# Reshaping a minibinder against a NUDIX domain protein

The target is a NUDIX domain-containing protein from Rhodobacterales.

Target sequence: MIRRFGETPEPGQSYRVRHGVYAILPLRDQLLLTWQDDPHFELQLPGGGIDPGESPIHALHREVMEETGWTIAKPLRLGAFRRFTFMPEYDMWAEKVCSIYVAHPVRPIGPPTETDHTPLFATPEQATRDLYNEGDRFFVSRYMGWA

Starting binder: MKSKIERFLYSIYFILQELFFALYRLEREYGDEEAKIAFLSFFKVFQAFQKFLWEYRDERRRERRRRRR

In silico complex, binder last:
Amino acid sequence: MIRRFGETPEPGQSYRVRHGVYAILPLRDQLLLTWQDDPHFELQLPGGGIDPGESPIHALHREVMEETGWTIAKPLRLGAFRRFTFMPEYDMWAEKVCSIYVAHPVRPIGPPTETDHTPLFATPEQATRDLYNEGDRFFVSRYMGWA
Amino acid sequence: MKSKIERFLYSIYFILQELFFALYRLEREYGDEEAKIAFLSFFKVFQAFQKFLWEYRDERRRERRRRRR
């Protein structure tokens, strides 16, 4: 059973399943995160949806590169959580299944190609406090051995 | 290998990153329009400094390649 975080699904509302991959990215004593601008203004784990025909691992490499400009190595799946939300960009109610990995940032290649994303480093304490998604905070805490 | 100037610029970037989190916490703690304006205005400075660092790195790499040729 995958844990749910955030809003309880509305009774009678149809939700479409959307699979995404997200990474905890430790480098030294910090984590590489991303800030998403308009419309969300949120601190996030780098990641996103899996494209059609794309493997989860390929999606993880692609999303981290797009949102941070970094290559990564040795991804390991830690688990997943569900959240129910409206996705205005698709005019759709979604059950987002967020698969959480840990991986290692290797090299910054350039700025993110997703221009609404700003990479930054945070301590794990800052991440467990300031990451927007409760599920992201939960997995960071478990990764650090705090919960 | 980073130069003395590049190391100094990264030390400034680190300070700006700490200020980002300090202002973000301030915005969340008070939640008023003034705190939000302060955070968002600073965030534009933070983004601009990141862009500057990339442009500086790129120009340094191009200059090194020209000298080698």
């Amino acid at each position: 059973m995958i844990r749910r975080f955030g809003e309880t699904p509305e009774p009678g509302q149809s939700y479409r399943v959307r699979h995404g991959v997200y990474a905890i990215l430790p480098l030294r004593d910090q984590l590489l995160l991303t800030w998403q601008d308009d419309p969300h203004f949120e601190l996030q784990l780098p990641g996103g949806g899996i494209d059609p025909g794309e493997s989860p691992i390929h999606a993880l490499h692609r999303e981290v590169m797009e949102e941070t400009g970094w290559t990564i190595a040795k991804p390991l799946r830690l688990g997943a959580f569900r959240r129910f939300t409206f996705m205005p960009e698709y005019d759709m109610w979604a059950e987002k299944v967020c698969s959480i990995y840990v991986a290692h940032p290797v090299r910054p290649i350039g700025p993110p190609t997703e221009t609404d994303h700003t990479p930054l480093f945070a301590t794990p304490e800052q991440a467990t406090r300031d990451l927007y998604n409760e599920g992201d905070r939960f997995f960071v805490s478990r990764y650090m051995g705090w919960a | 290998m980073k130069s003395k100037i590049e190391r100094f610029l990264y030390s400034i970037y680190f300070i700006l990153q700490e200020l980002f989190f300090a202002l973000y916490r301030l915005e969340r703690e008070y939640g008023d329009e003034e705190a939000k304006i302060a955070f968002l205005s600073f965030f534009k400075v933070f983004q601009a400094f990141q862009k500057f660092l990339w442009e500086y790195r790129d120009e340094r790499r191009r200059e090194r390649r020209r000298r080698r040729r």

Every structure and binding outcome here is a computed prediction, and none has been measured.

## Around the target's Leu120 and Thr118

Swapping Phe21 to Leu, in the binder's first helix, is a predicted loss for binding. The phenyl ring lies against the target's Leu43, Leu120, Ala122 and Gln126. Leucine keeps the others but lets go of Leu43, which suggests that greasiness is not enough here without reach. The starting design remains the incumbent, the best so far.

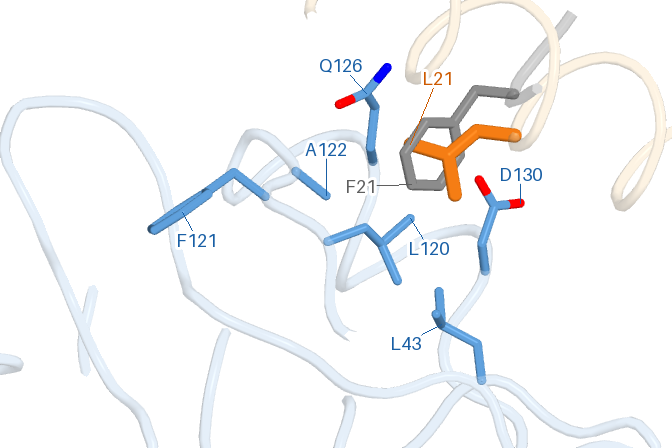
Phe21 to Leu near the target's Leu43, Leu120, Ala122 and Gln126, with the old side chain gray, the new one orange and target residues blue. In every panel, a dashed line is a polar contact in that particular model; a bond that most other predictions lack is treated as absent in the text.

Our calculations indicate that Gln47 to Asn, in the second helix, strongly disfavors complex formation. Glutamine hydrogen-bonds to the target's Thr118. Asparagine offers the same amide on a shorter arm and may fall short, though its placement is too uncertain to say. Gln47 stays.

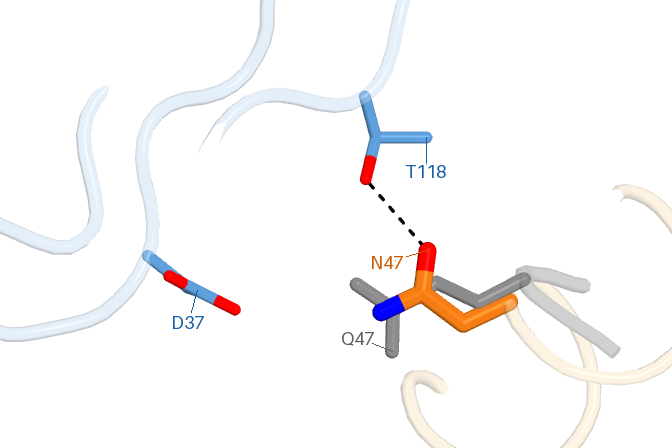
Gln47 to Asn, with the target's Asp37 and Thr118.

In a word, the prediction for Phe20 to Asn is worse. This first-helix ring covers the target's Trp35 and Leu120, whereas asparagine only grazes Trp35. Contacts shift elsewhere too, but a small polar group is probably a poor cover for such a nonpolar surface.

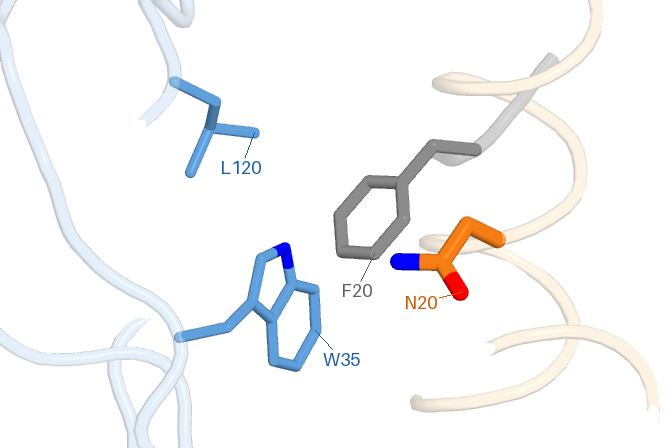
Phe20 to Asn, with the target's Trp35 and Leu120.

## Around the target's Trp35

Set against the incumbent, Tyr24 to Phe computes as about equivalent. Either ring, projecting from the first helix, rests on the target's Trp35 and Asp130, so the hydroxyl seems to add little. The incumbent keeps its tyrosine.

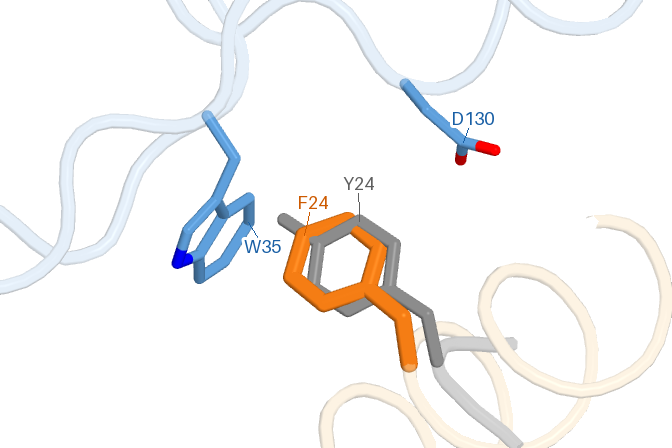
Tyr24 to Phe, with the target's Trp35 and Asp130.

Phe20 to Leu is expected to cost the binder some affinity. Leucine holds on to the target's Trp35 but, like asparagine, loses Leu120. Both swaps also pull the binder's Gln17 off the target's Phe121. The likely lesson is that position 20 needs a side chain broad enough to span Trp35 and Leu120, so Phe20 remains.

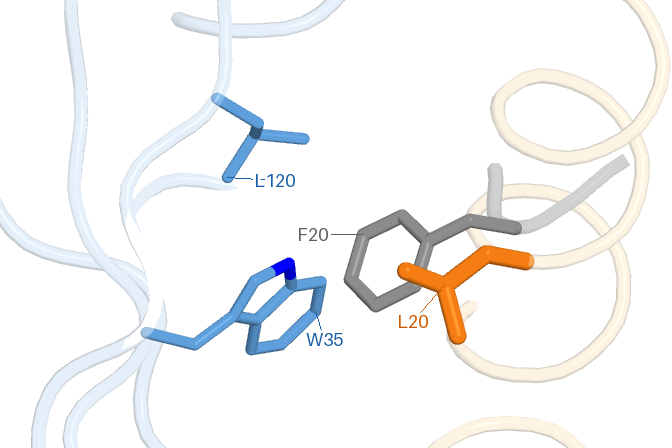
Phe20 to Leu, with the target's Trp35 and Leu120.

The calculations have Phe43 to Leu, in the binder's second helix, favoring complex formation. Phenylalanine touches the target's Trp35 and Thr118. Leucine keeps Trp35, while the binder's Gln47 now nestles against Thr118. Perhaps the smaller side chain gives its neighbor room to settle. This design becomes the incumbent.

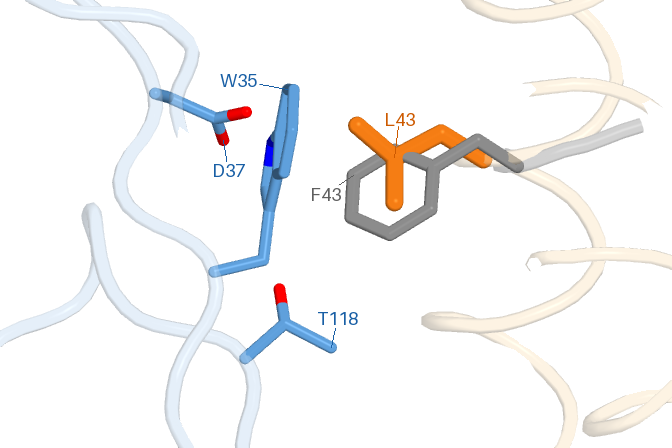
Phe43 to Leu, with the target's Trp35, Asp37 and Thr118.

## Across the target's strand and neighboring loop

Summed up in a word, Tyr13 to Phe is neutral in the predictions. This first-helix tyrosine only brushes the target's Pro119 and Leu120, and phenylalanine makes no lasting contact. There is apparently little to lose, and the swap is not carried forward.

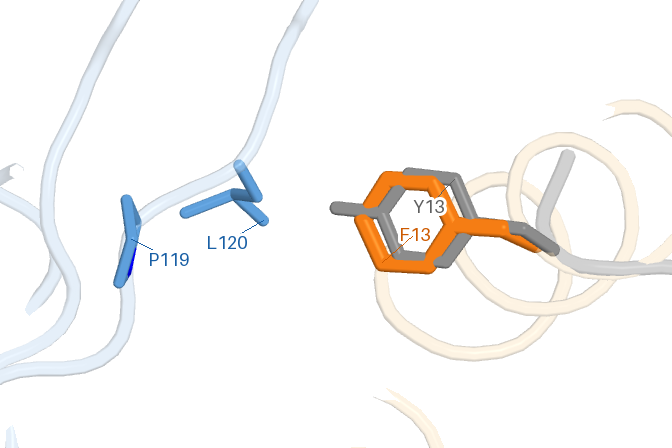
Tyr13 to Phe, with the target's Pro119 and Leu120.

Compared with the incumbent, Trp54 to His is modelled as a weaker binder. From the second helix, tryptophan spreads across the target's Pro108, Ile109, Gly110 and Pro111. Histidine's smaller, more polar ring reaches only Gly110 and Pro111, and a hydrogen bond from the binder's Gln47 to the target's Asp37 also disappears. The lost coverage is a plausible cause, and Trp54 stays.

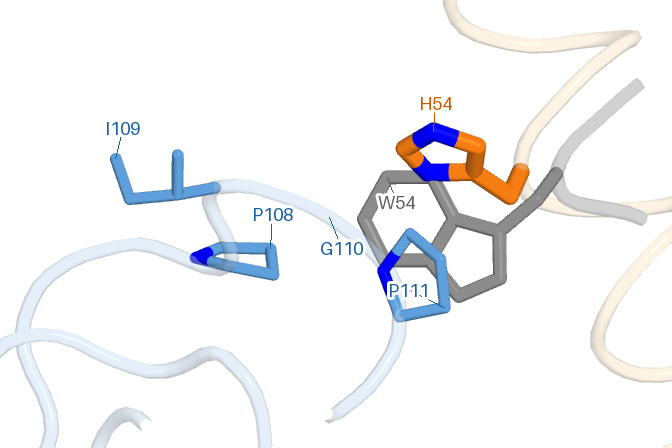
Trp54 to His, with the target's Pro108, Ile109, Gly110 and Pro111.

Phe39 to Ile, also in the second helix, is a large predicted loss for binding. Both side chains touch the target's Trp35. Some new contacts form elsewhere, while Gln47 again loses its bond to the target's Asp37. These shifts don't clearly explain so big a drop, though a branched side chain may fit tryptophan less well than a flat ring does. The swap is dropped.

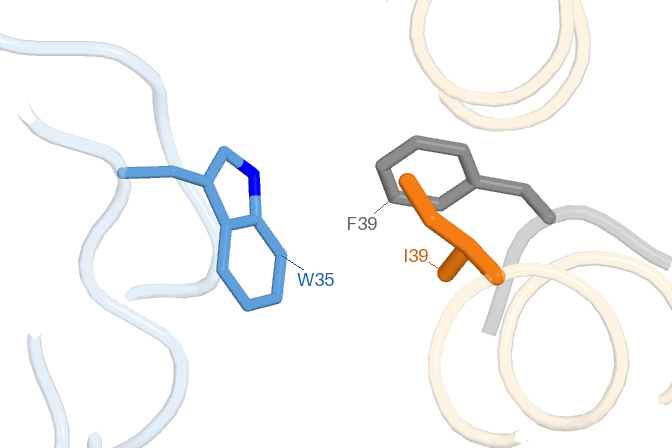
Phe39 to Ile, with the target's Trp35.

## Near the target's Phe121 and Asp130

Our calculations indicate that Gln17 to Ser, in the first helix, favors complex formation. Glutamine leans on the target's Leu120 and Phe121 and hydrogen-bonds to the Phe121 backbone. Serine gives up Leu120 but keeps both the Phe121 contact and the bond.

Meanwhile, the binder's Tyr13 and Phe14 come to rest on Phe121, and Tyr13 gains a hydrogen bond to the backbone of the target's Pro119. A shorter side chain seems to let this stretch of helix draw closer. Ser17 joins Leu43 in the new incumbent.

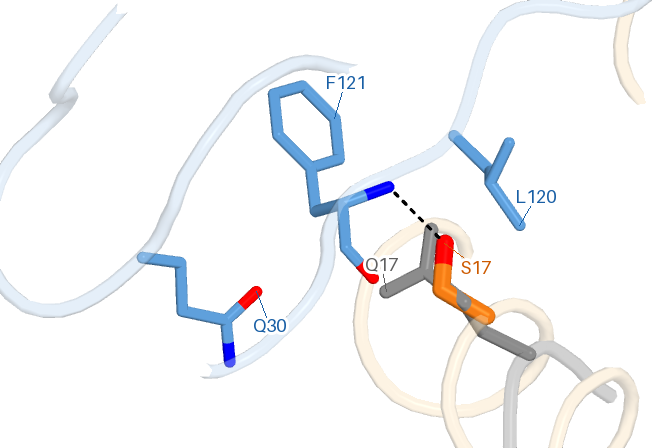
Gln17 to Ser, with the target's Gln30, Leu120 and Phe121.

On this new background, the one-word forecast for Tyr13 to Phe is neutral. Removing the hydroxyl removes the bond to the target's Pro119, but the ring stays on Phe121, and the binder's Gln50 picks up contact with Pro119. The bond appears dispensable, although the incumbent retains Tyr13.

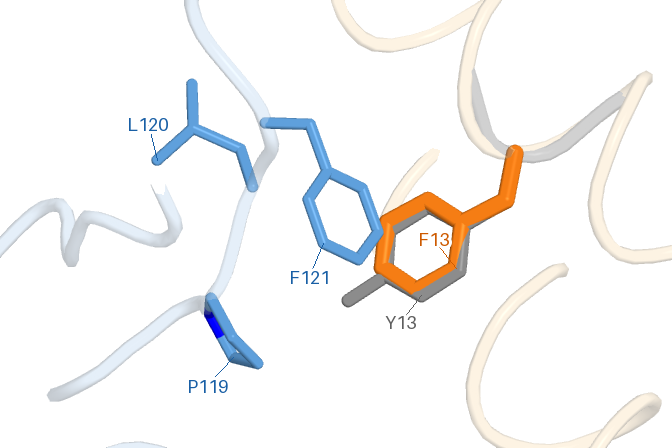
Tyr13 to Phe, with the target's Pro119, Leu120 and Phe121.

Measured by prediction alone, Tyr24 to Leu falls far below the incumbent. Leucine still touches the target's Trp35 and Asp130, so the partners themselves don't account for the drop. Since phenylalanine was tolerated here, the aromatic face is probably what counts. Tyr24 stays.

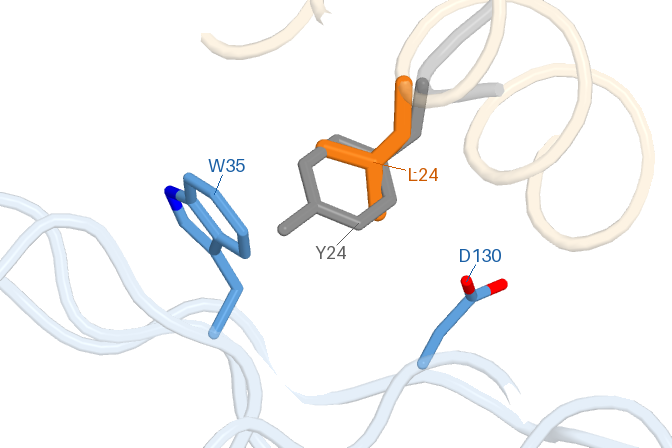
Tyr24 to Leu, with the target's Trp35 and Asp130.

## Along the binder's second helix

Arg61 to Glu is a predicted loss for binding. Neither residue makes sustained contact with the target, leaving no direct explanation. Reversing the charge could alter longer-range electrostatics or the helix itself, but that is conjecture. The arginine is kept.

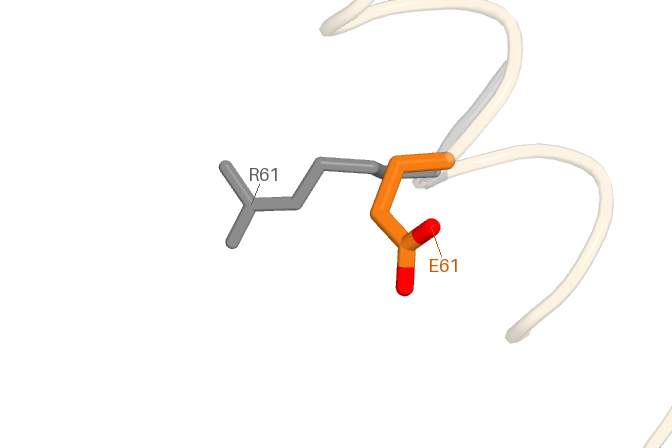
Arg61 to Glu, with no target residue close enough to draw.

With Ser17 in place, the calculations show Trp54 to His strongly disfavoring complex formation. Histidine now hydrogen-bonds to the backbone of the target's Gly110, yet again abandons Pro108 and Ile109. The new bond apparently cannot replace tryptophan's broad surface, and the incumbent stands.

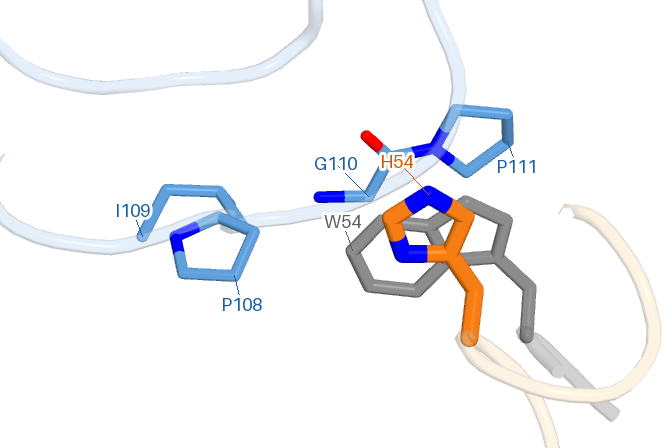
Trp54 to His, with the target's Pro108, Ile109, Gly110 and Pro111.

If Lys51 to Ile gets one word from the predictions, it is worse. Neither side chain holds on to the target, so contacts offer no answer. Isoleucine may simply suit an exposed helical position less well than lysine, which stays.

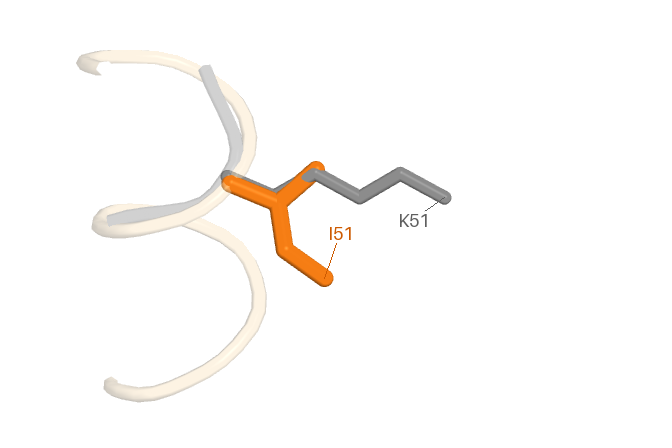
Lys51 to Ile, with no target residue close enough to draw.

## Between the target's Leu43 and Gln126

Next to the incumbent, Phe21 to Tyr computes as far worse. The binder's phenylalanine here touches the target's Leu43, Leu120, Ala122, Gln126 and Asp130. Tyrosine adds hydrogen bonds to Asp130 and the Gln126 backbone but leaves both leucines, and the binder's Glu18 loses its bond to Gln126. The hydroxyl seems to draw the ring out of its nonpolar seat. As with the leucine swap, losing the target's Leu43 accompanies weaker predicted binding, and Phe21 stays.

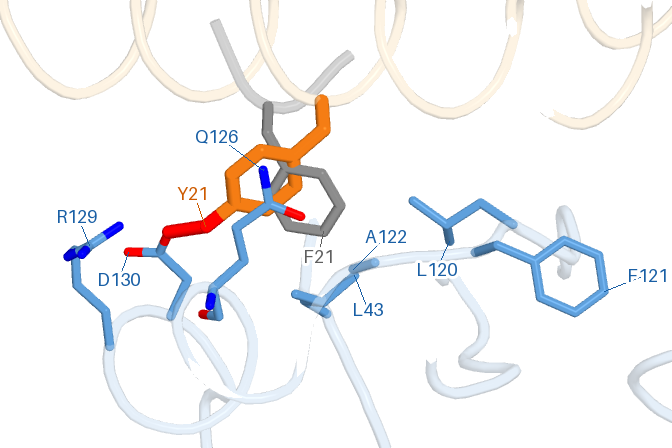
Phe21 to Tyr, with the target's Leu43, Leu120, Ala122, Gln126 and Asp130.

## What this target wants from a binder

The best design overall carries Gln17 to Ser and Phe43 to Leu. It is predicted to bind far better than the start, with a confidently modelled interface.

Final binder: MKSKIERFLYSIYFILSELFFALYRLEREYGDEEAKIAFLSFLKVFQAFQKFLWEYRDERRRERRRRRR

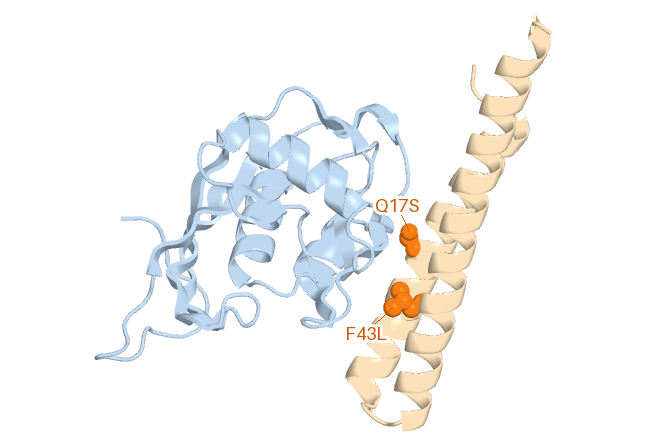
The final complex, with the target pale blue, the binder pale orange and the side chains that differ from the start as orange spheres.

The predictions favor aromatic side chains over the target's nonpolar surface. That means the binder's Phe20 spanning Trp35 and Leu120, Phe21 reaching the target's Leu43, Phe39 and a tyrosine or phenylalanine at 24 against Trp35, and Trp54 covering Pro108 through Pro111.

They favor smaller residues at binder positions 17 and 43: a serine that bonds to the target's Phe121 backbone, and a leucine beside Trp35 and, in the final model, Thr118. Position 47 prefers a full-length glutamine for its bond to Thr118, while position 13 accepts tyrosine or phenylalanine.

The predictions argue against shrinking the rings at 20, 21, 24, 39 and 54, and against trading nonpolar coverage for hydrogen bonds at 21 or 54. They also favor keeping the binder's Lys51 and Arg61 over the replacements tried, even though neither has a steady partner on the target.